Scientist: The target is the polymerase beta nucleotidyltransferase domain-containing protein from unclassified Theionarchaea, and the sequence here may be one domain of it.
Target sequence: MYGSLPHFLGALLCSYHENVFNTLRLMSSGVEMDIHDIVKALNPFEAVHSIMWFGSSVRGEATEDSDIDICIIEEPGYTLKLKEKLRIIRELPEKVDVSFFHDLPLNIRQEVLQEGEIIYTKGNYYVYTLIKETDFEMVKYRRMQEEYHKEVMKRVKKRLATRR
Starting binder, 88 residues: MLSREQRRRRLARARRRLILAVRVLKAAVDDGDDDEDIEEIIEALAEALESYADYREAAGLPPLPEDMSLSQLKALANEEQAELEAEQ

The two are predicted to dock like this:
Amino acid sequence: MYGSLPHFLGALLCSYHENVFNTLRLMSSGVEMDIHDIVKALNPFEAVHSIMWFGSSVRGEATEDSDIDICIIEEPGYTLKLKEKLRIIRELPEKVDVSFFHDLPLNIRQEVLQEGEIIYTKGNYYVYTLIKETDFEMVKYRRMQEEYHKEVMKRVKKRLATRR
Amino acid sequence: MLSREQRRRRLARARRRLILAVRVLKAAVDDGDDDEDIEEIIEALAEALESYADYREAAGLPPLPEDMSLSQLKALANEEQAELEAEQ
Repeated sequence: MYGSLPHFLGALLCSYHENVFNTLRLMSSGVEMDIHDIVKALNPFEAVHSIMWFGSSVRGEATEDSDIDICIIEEPGYTLKLKEKLRIIRELPEKVDVSFFHDLPLNIRQEVLQEGEIIYTKGNYYVYTLIKETDFEMVKYRRMQEEYHKEVMKRVKKRLATRR
Repeated sequence: MLSREQRRRRLARARRRLILAVRVLKAAVDDGDDDEDIEEIIEALAEALESYADYREAAGLPPLPEDMSLSQLKALANEEQAELEAEQ
């Protein structure tokens, strides 16, 4: 595995660099105790693969009273039932707004992955797979929306041509 | 001290959690879950109700009736969702 040291080392440093920066941001944000407590409360659940911290607090726009936006990325192949979601939500303070990744609309899923921070993960590979899949789906979605809008405008032009 | 936007978010979140607890309880009763599981869900429902009642009071909404059935809780939560959406 060490045949190409710069390539392998780059991947290692990227992962290490992200972890160090995430730790420093958590320590400096004024929400550092709540984020650590969130991870500790949630990581025992088998259904939790990764925890994303996102929204205004990650962007440094939050005040001390601001809500903390958390997205749970479900374990792949795990069917998360409503009872389990209820149990997970009960472990967290009311200021923590919990979302489940696969319940979110596509555009919000992309926001979580692009602008959010990984504060817990069982492995980075799955998260990177979700990033790639979600970006691909967004390209398809935008193309379909453009085709729909073109069809709507064809119908509008047809109606205007009939003296409406 | 919470802003008006933060109170609105927390009211909506408390409402969503109440709806979830009601759905979980109904499913557990319908499925014949054991008494230990149902008791856990009832405790979660009581917590969700208390939180929702607190945020309703903070928002100036009428207090919840004390003796509500599962059906009444679901209906009230759905009615409150419609009011919140109309106020947007």
Everything we say about structures and about better or worse comes from computer prediction, not from a laboratory measurement.
Take the first mutant, Q6M + L20A, with both positions in the binder's helix 1. Statement: it would impair recognition of the target. True?

Colleague: True, recognition is predicted to be impaired, and by a large margin, so the starting design stays the best design so far. In that design, L20 packs on the target's L82, K85 and L86, while the side chain of Q6 hydrogen-bonds to the backbone of D65. With both changed, the model no longer settles on a clear placement for the binder. Alanine is much smaller than leucine, so a lost greasy contact is a plausible cause, but the pair doesn't show which substitution matters more.

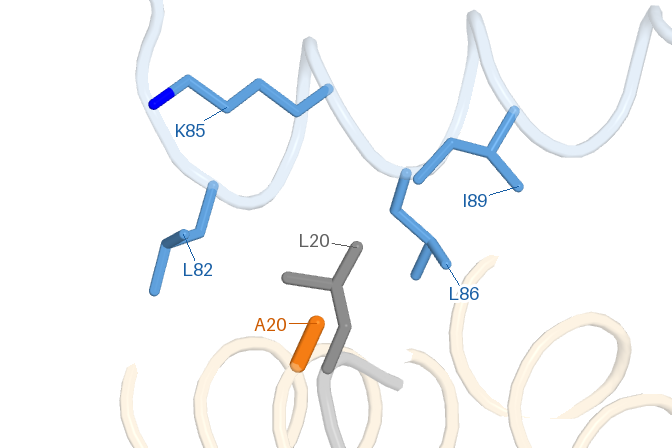
Close-up of L20A, with the old side chain in gray, the new one in orange and the target's L82, K85, L86 and I89 in blue. These views use one predicted model apiece and draw its polar contacts as dashes; the description keeps to bonds found in a majority of the models.

Scientist: Next is R10M + R13M, again in helix 1. How does it alter the way the binder recognises the target?

Colleague: Recognition is predicted to worsen greatly, and the mutant is dropped. Before the change, R10 forms a salt bridge with the target's D67 and lies against K95. R13 forms salt bridges with D67 and D97, and its side chain hydrogen-bonds to the backbone of E94. The mutant has no reliable pose. Methionine carries no charge, so removing two positive side chains at once beside acidic residues probably contributes. The pair can't say whether either loss alone would be tolerated.

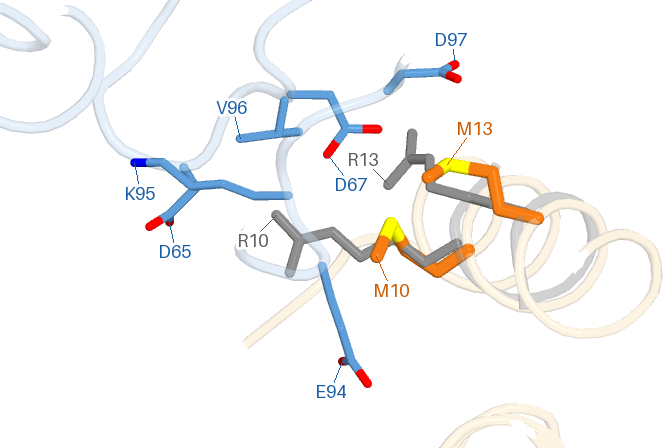
Close-up of R10M and R13M, laid onto the earlier design's pose, with the target's D65, D67, E94, K95, V96 and D97.

Scientist: What does L20Q + R23K do to binding?

Colleague: It is expected to weaken binding severely, so we keep the starting design. L20 begins with its packing on the target's L82, K85 and L86, and R23, also in helix 1, rests on L82. Neither new side chain can be placed with confidence. R23K keeps the positive charge, whereas L20Q puts a polar group where a greasy one sat between two leucines. That makes L20Q the likelier problem, though this is an inference, since the two were changed together.

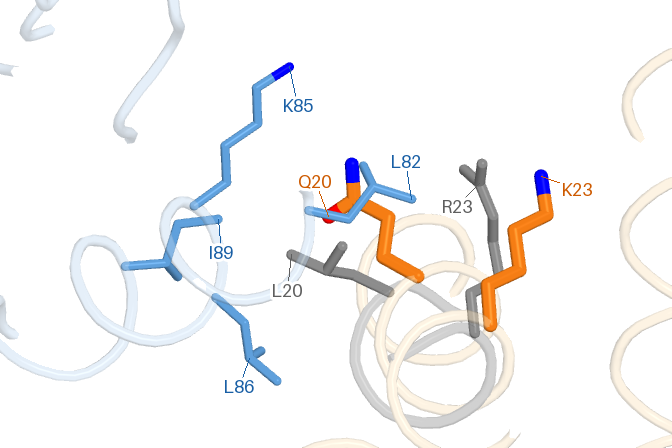
Close-up of L20Q and R23K, with the target's L82, K85, L86 and I89.

Scientist: Now a single substitution in helix 1, V24A. Statement: it would impair recognition of the target. True?

Colleague: Not true; recognition is predicted to improve, and V24A is carried forward in the best design so far. V24 packs on the target's L82, K83 and L86. A24 still touches both leucines but gives up K83, which the binder's I41 now covers from helix 2. The smaller side chain may simply fit better in a close contact between helices.

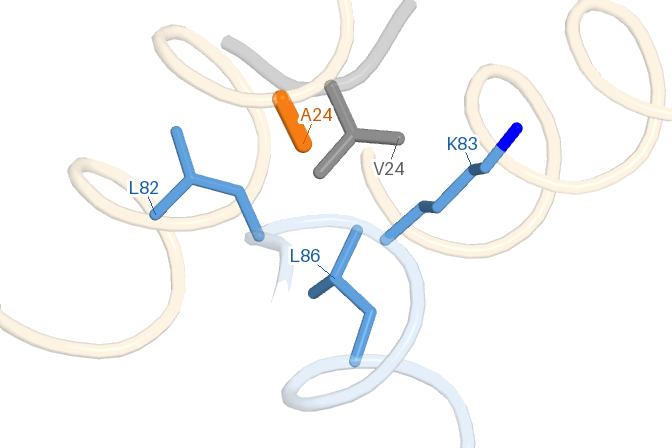
Close-up of V24A, with the target's L82, K83 and L86.

Scientist: On top of that, A27E in helix 1 + A44M in helix 2. How does this mutant change recognition?

Colleague: Recognition is predicted to improve again, and both substitutions are kept. A27 hardly reaches the target's L82, whereas the side chain of E27 packs on L82 and hydrogen-bonds to its backbone. A44 touches L86 and R90, and M44 covers L86, R87 and R90. Elsewhere, the binder's D31 gains a salt bridge with K81, and E43 gains one with R90. Methionine's longer, greasy side chain can cover more surface than alanine's, which may help, but the gain can't be divided between the two.

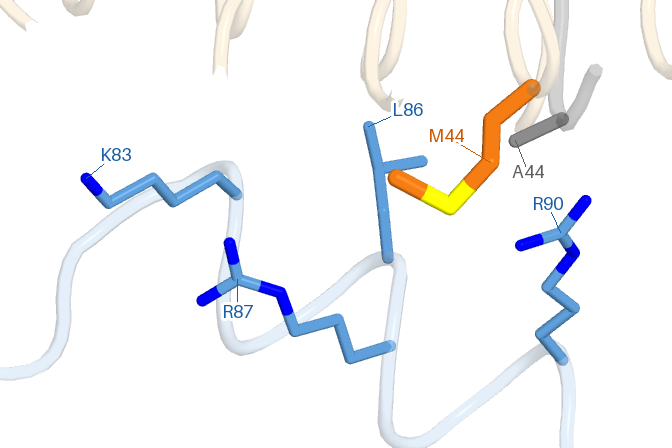
Close-up of A44M, with the target's K83, L86, R87 and R90.

Scientist: What does R10F + D37Y do to binding? One position is in helix 1, the other in helix 2.

Colleague: It is predicted to weaken binding drastically, and it is set aside. In the best design so far, R10 pairs with the target's D67 and lies on K95, while D37 forms salt bridges with K83 and R87. The mutant has no dependable pose, so there are no new contacts to read. Both substitutions swap a charged side chain for a bulky aromatic one. The bulk may be hard to accommodate, but the contacts don't establish that, or at which position.

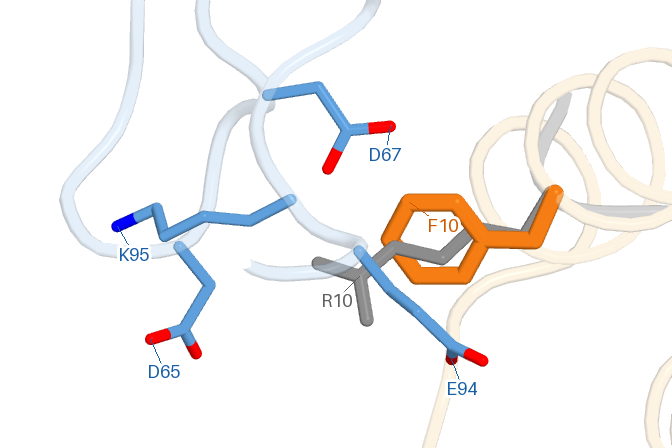
Close-up of R10F, laid onto the earlier design's pose, with the target's D65, D67, E94 and K95.

Scientist: Statement: Q6M + A21P, both in helix 1, would impair recognition of the target. True?

Colleague: True, and the predicted loss is large; the best design so far is unchanged. M6 still lies against the target's D65 but loses the side chain's hydrogen bond to its backbone. P21 keeps the contact with L86 that A21 had. Around them, R9 loses its salt bridges with D69 and D97, and R10 moves off K95. R10 and R17 do pick up hydrogen bonds to the backbones of D65 and E94, respectively. Proline tends to disrupt a helix, so A21P is a reasonable suspect, though Q6M came with it.

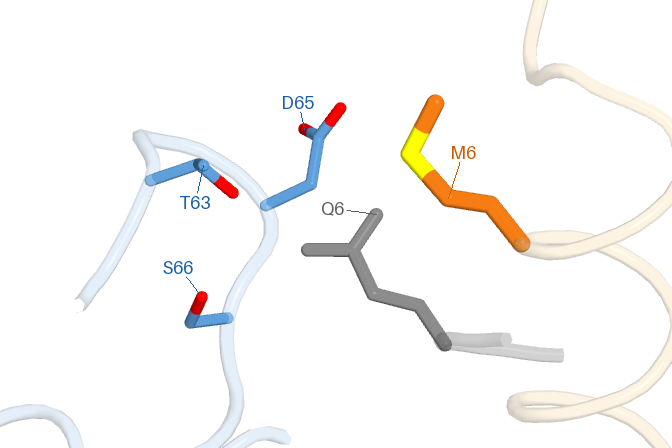
Close-up of Q6M, with the target's T63, D65 and S66.

Scientist: Next, A24Y + Q88F. Position 24 is in helix 1, and 88 is in the loop at the binder's end. How does recognition change?

Colleague: It is predicted to become far worse, so A24 and Q88 stay. A24 sits against the target's L82 and L86, and Q88 against P105. Neither replacement has a trustworthy position. Tyrosine is far larger than alanine, so crowding at position 24 is a sensible inference, and it agrees with the predicted gain from V24A. Q88F may share the blame.

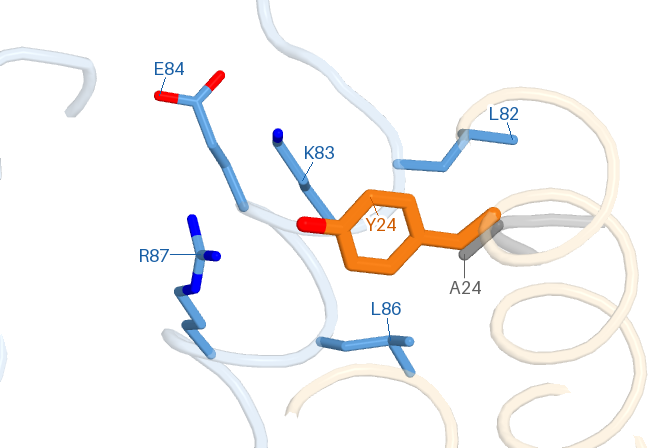
Close-up of A24Y, laid onto the earlier design's pose, with the target's L82, K83, E84, L86 and R87.

Scientist: R10Q, on its own. What does it do to binding?

Colleague: Nothing notable; binding is predicted to hold steady, and the best design so far keeps R10. The salt bridge with the target's D67 and the packing on K95 both go, leaving Q10 only grazing D65 and D67. R9 and R13 also lose their salt bridges with D97. Q6 exchanges its hydrogen bond to the backbone of D65 for one with T63, and L2 comes to rest on D65. Those new contacts may offset the losses. At any rate, this one positive charge looks dispensable.

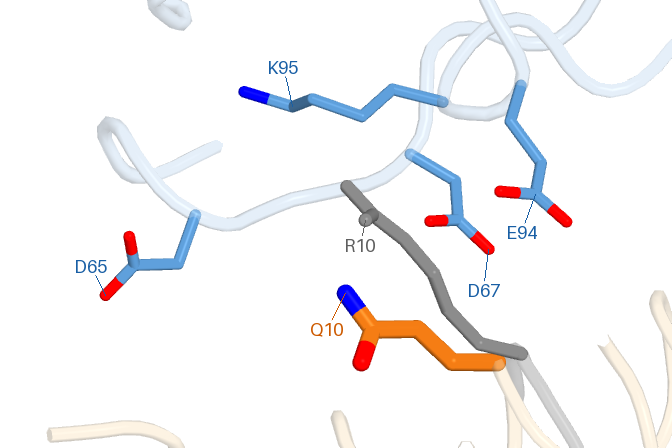
Close-up of R10Q, with the target's D65, D67, E94 and K95.

Scientist: Another single substitution in helix 1, R17I. Statement: it would impair recognition of the target. True?

Colleague: Not true; recognition is predicted to stay about where it was, so R17I isn't carried forward. R17 packs on the target's I89, and its side chain hydrogen-bonds to the backbone of V96. I17 loses that hydrogen bond but keeps the packing on I89, a greasy side chain meeting another. That may be why the change costs so little.

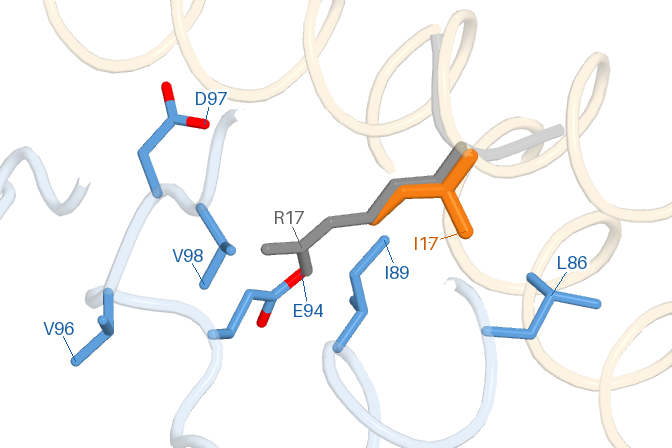
Close-up of R17I, with the target's L86, I89, E94, V96, D97 and V98.

Scientist: How does R17V + L20E alter the way the binder recognises the target?

Colleague: Recognition is predicted to worsen, and the mutant is rejected. V17 only brushes the target's L86 and I89. E20 has a similarly faint hold on L82 and L86, where L20 packed firmly on both and on K85. R13 loses its salt bridge with D67 and its hydrogen bond to the backbone of E94. A charged side chain suits a greasy spot poorly, and R17I alone was tolerated, so suspicion falls on L20E. It isn't proof, because valine is not isoleucine.

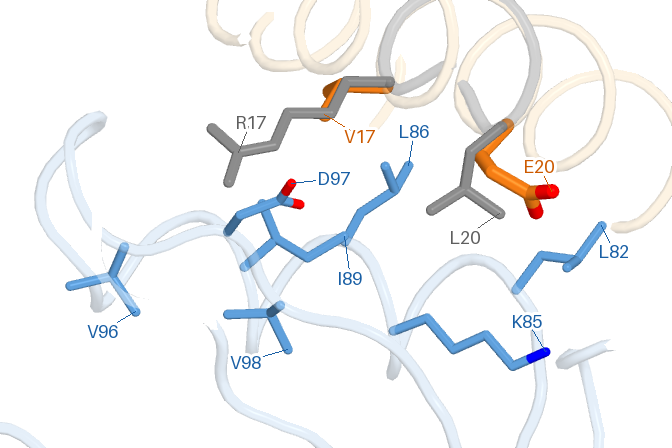
Close-up of R17V and L20E, with the target's L82, K85, L86, I89, V96, D97 and V98.

Scientist: What does D37S + L84Y do to binding? That is helix 2 and helix 3.

Colleague: Very little; predicted binding is about the same, and the best design so far stands. D37 forms salt bridges with the target's K83 and R87. S37 replaces them with a single hydrogen bond to K83. Position 84 has no steady contact with the target before or after. Other acidic side chains in the binder still face this positive patch, which may explain why losing one charge is affordable.

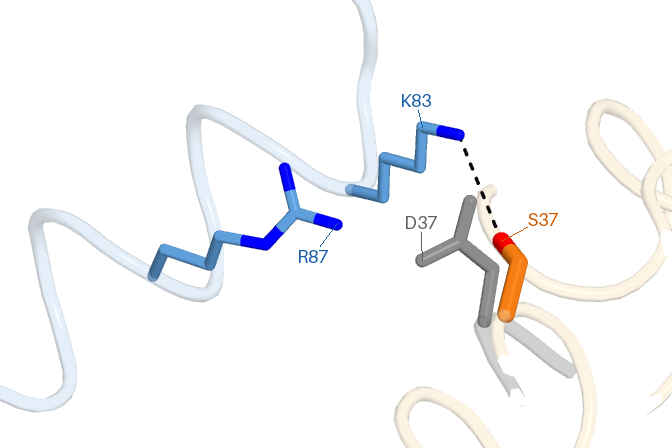
Close-up of D37S, with the target's K83 and R87.

Scientist: Back to helix 1 with R17H + L20H. Statement: this mutant would impair recognition of the target. True?

Colleague: True, recognition is predicted to be badly impaired, and neither substitution is kept. H17 holds on to the target's I89 but loses the hydrogen bond to the backbone of V96. H20 reaches only L82, giving up K85 and L86. Nearby, A24 loses L86, and E27 loses its hydrogen bond to the backbone of L82. Histidine is more polar than leucine, a likely handicap at position 20, though the two substitutions aren't separated.

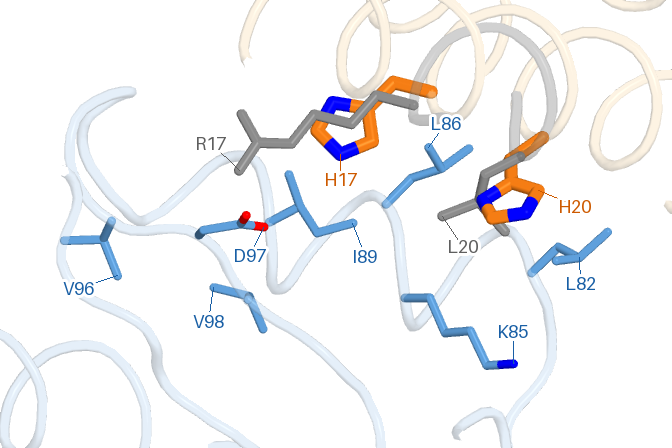
Close-up of R17H and L20H, with the target's L82, K85, L86, I89, V96, D97 and V98.

Scientist: R9F + R10G, neighbours in helix 1. How does recognition change?

Colleague: It is predicted to be essentially unchanged, so the arginines remain. R9 starts with salt bridges to the target's D69 and D97, and F9 instead packs on D67. G10 has no steady contact. R13 loses its salt bridge with D97 but packs on E94, while S3 and Q6 both form hydrogen bonds with D65. These replacements may make up for the two missing charges.

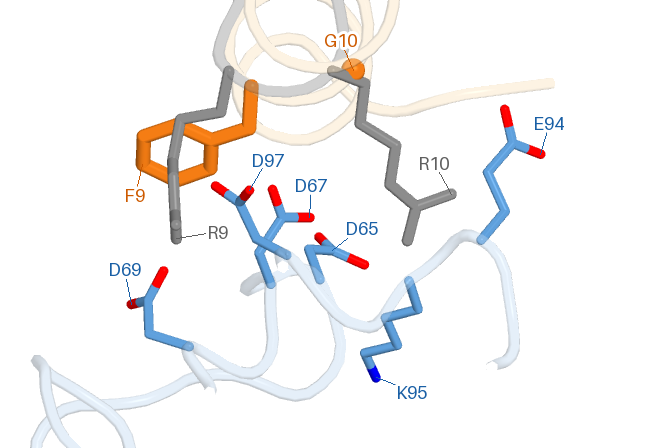
Close-up of R9F and R10G, with the target's D65, D67, D69, E94, K95 and D97.

Scientist: R9D in helix 1 + E47Q in helix 2. What does this do to binding?

Colleague: Binding is predicted to hold steady, and the best design so far is kept. D9 loses the salt bridges with the target's D69 and D97, and Q47 loses the one with R90. Neither new side chain makes a steady contact. E40 gains a salt bridge with R90 as E43 loses its own. One would expect a negative charge near aspartates to be unwelcome, and the contacts don't explain why it costs so little here.

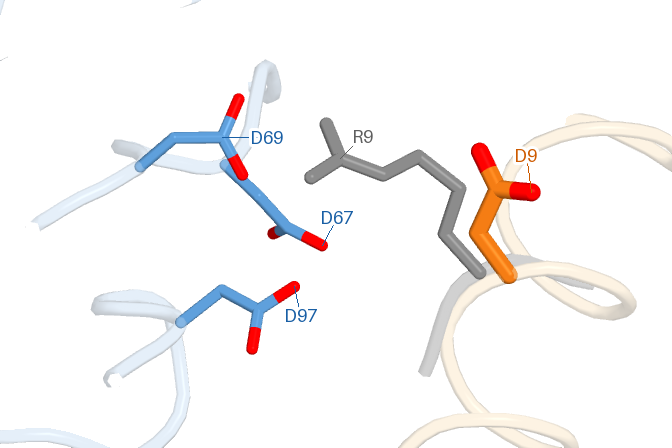
Close-up of R9D, with the target's D67, D69 and D97.

Scientist: Statement: R13H + R17A, both in helix 1, would impair recognition of the target. True?

Colleague: True, recognition is predicted to be impaired, so both arginines stay. H13 still packs on the target's D97 and hydrogen-bonds with it, but the salt bridge with D67 and the hydrogen bond to the backbone of E94 are gone. A17 loses its packing on I89 and the hydrogen bond to the backbone of V96, barely meeting L86. Alanine is probably too short to replace arginine's reach, but H13 could also be responsible.

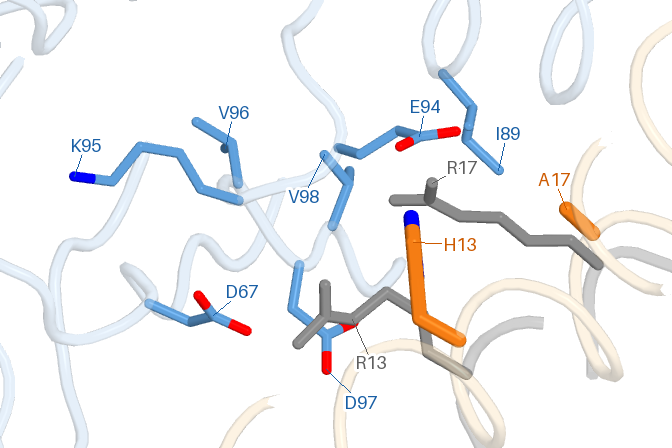
Close-up of R13H and R17A, with the target's D67, I89, E94, K95, V96, D97 and V98.

Scientist: And R13Y in helix 1 + E79R in helix 3. How does this mutant alter recognition?

Colleague: Recognition is predicted to improve, and both substitutions join the best design so far. Y13 gives up R13's salt bridges with the target's D67 and D97. In return it packs on D97 and V98, and its side chain hydrogen-bonds to the backbone of V98. R17 gains a salt bridge with E94, while R9 loses the one with D97. Tyrosine offers both a broad aromatic face and a polar group, which may suit this mixed spot. Position 79 touches nothing on the target before or after, so the contacts give E79R no clear role, though it was never tested alone.

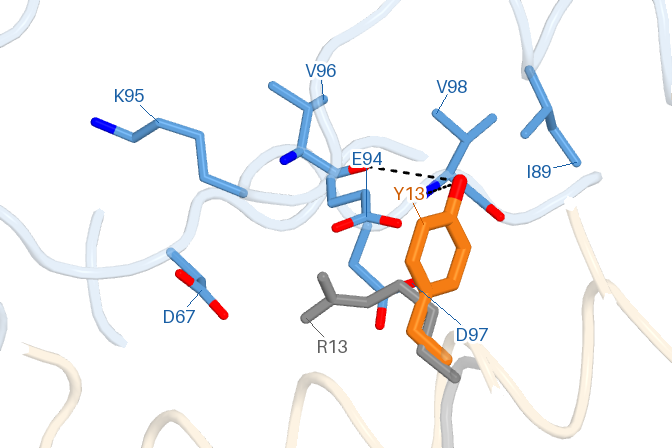
Close-up of R13Y, with the target's D67, I89, E94, K95, V96, D97 and V98.

Scientist: So which design finishes as the best overall?

Colleague: That last mutant, which carries V24A, A27E, A44M, R13Y and E79R. It is predicted to be far better than the starting design.
Final binder: MLSREQRRRRLAYARRRLILAVRALKEAVDDGDDDEDIEEIIEMLAEALESYADYREAAGLPPLPEDMSLSQLKALANREQAELEAEQ

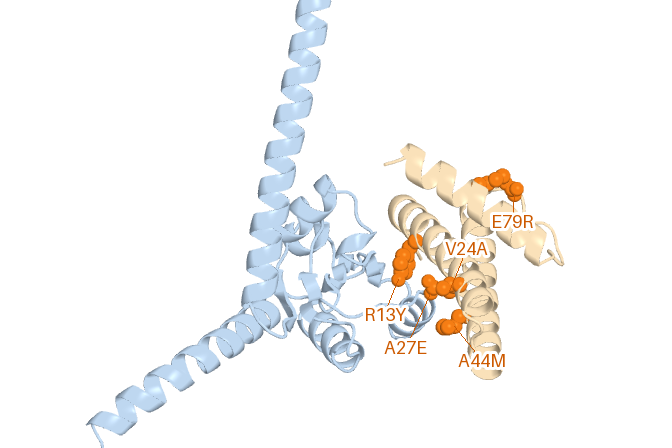
The whole final complex, with the target in pale blue, the binder in pale orange and the side chains that differ from the start as orange spheres.

Scientist: What does this target want from a binder?

Colleague: The predictions favor a greasy centre flanked by charges that oppose the target's own. At the centre, L20 and A24 meet the target's L82 and L86. Position 20 favors leucine: alanine, glutamine, glutamate and histidine all appear in mutants that fall, though always with a partner substitution. Position 24 favors something small, since alanine beats valine there and the mutant with tyrosine fails. M44 adds greasy cover over L86, R87 and R90, and it arrived together with E27, which grips L82.

On one side, the target's K81, K83, R87 and R90 favor acidic partners, supplied by D31, D33, D37, E40, E43 and E47. The charges seem to back one another up, as the mutants with D37S and E47Q hold steady.

On the other side, D65, D67, D69, E94 and D97 sit near R9, R10, R16 and R17. Single positions are forgiving here: R10Q and R17I change little, and so does R9F + R10G. Position 13 favors tyrosine, with its contacts to D97 and V98, while the mutants with methionine or histidine there do worse.

What to avoid, then, is a polar or charged side chain at position 20, bulk at 24 and, more tentatively, proline at 21. Q6M appears only in mutants that fail badly, but its partners could account for that, so its own effect remains open.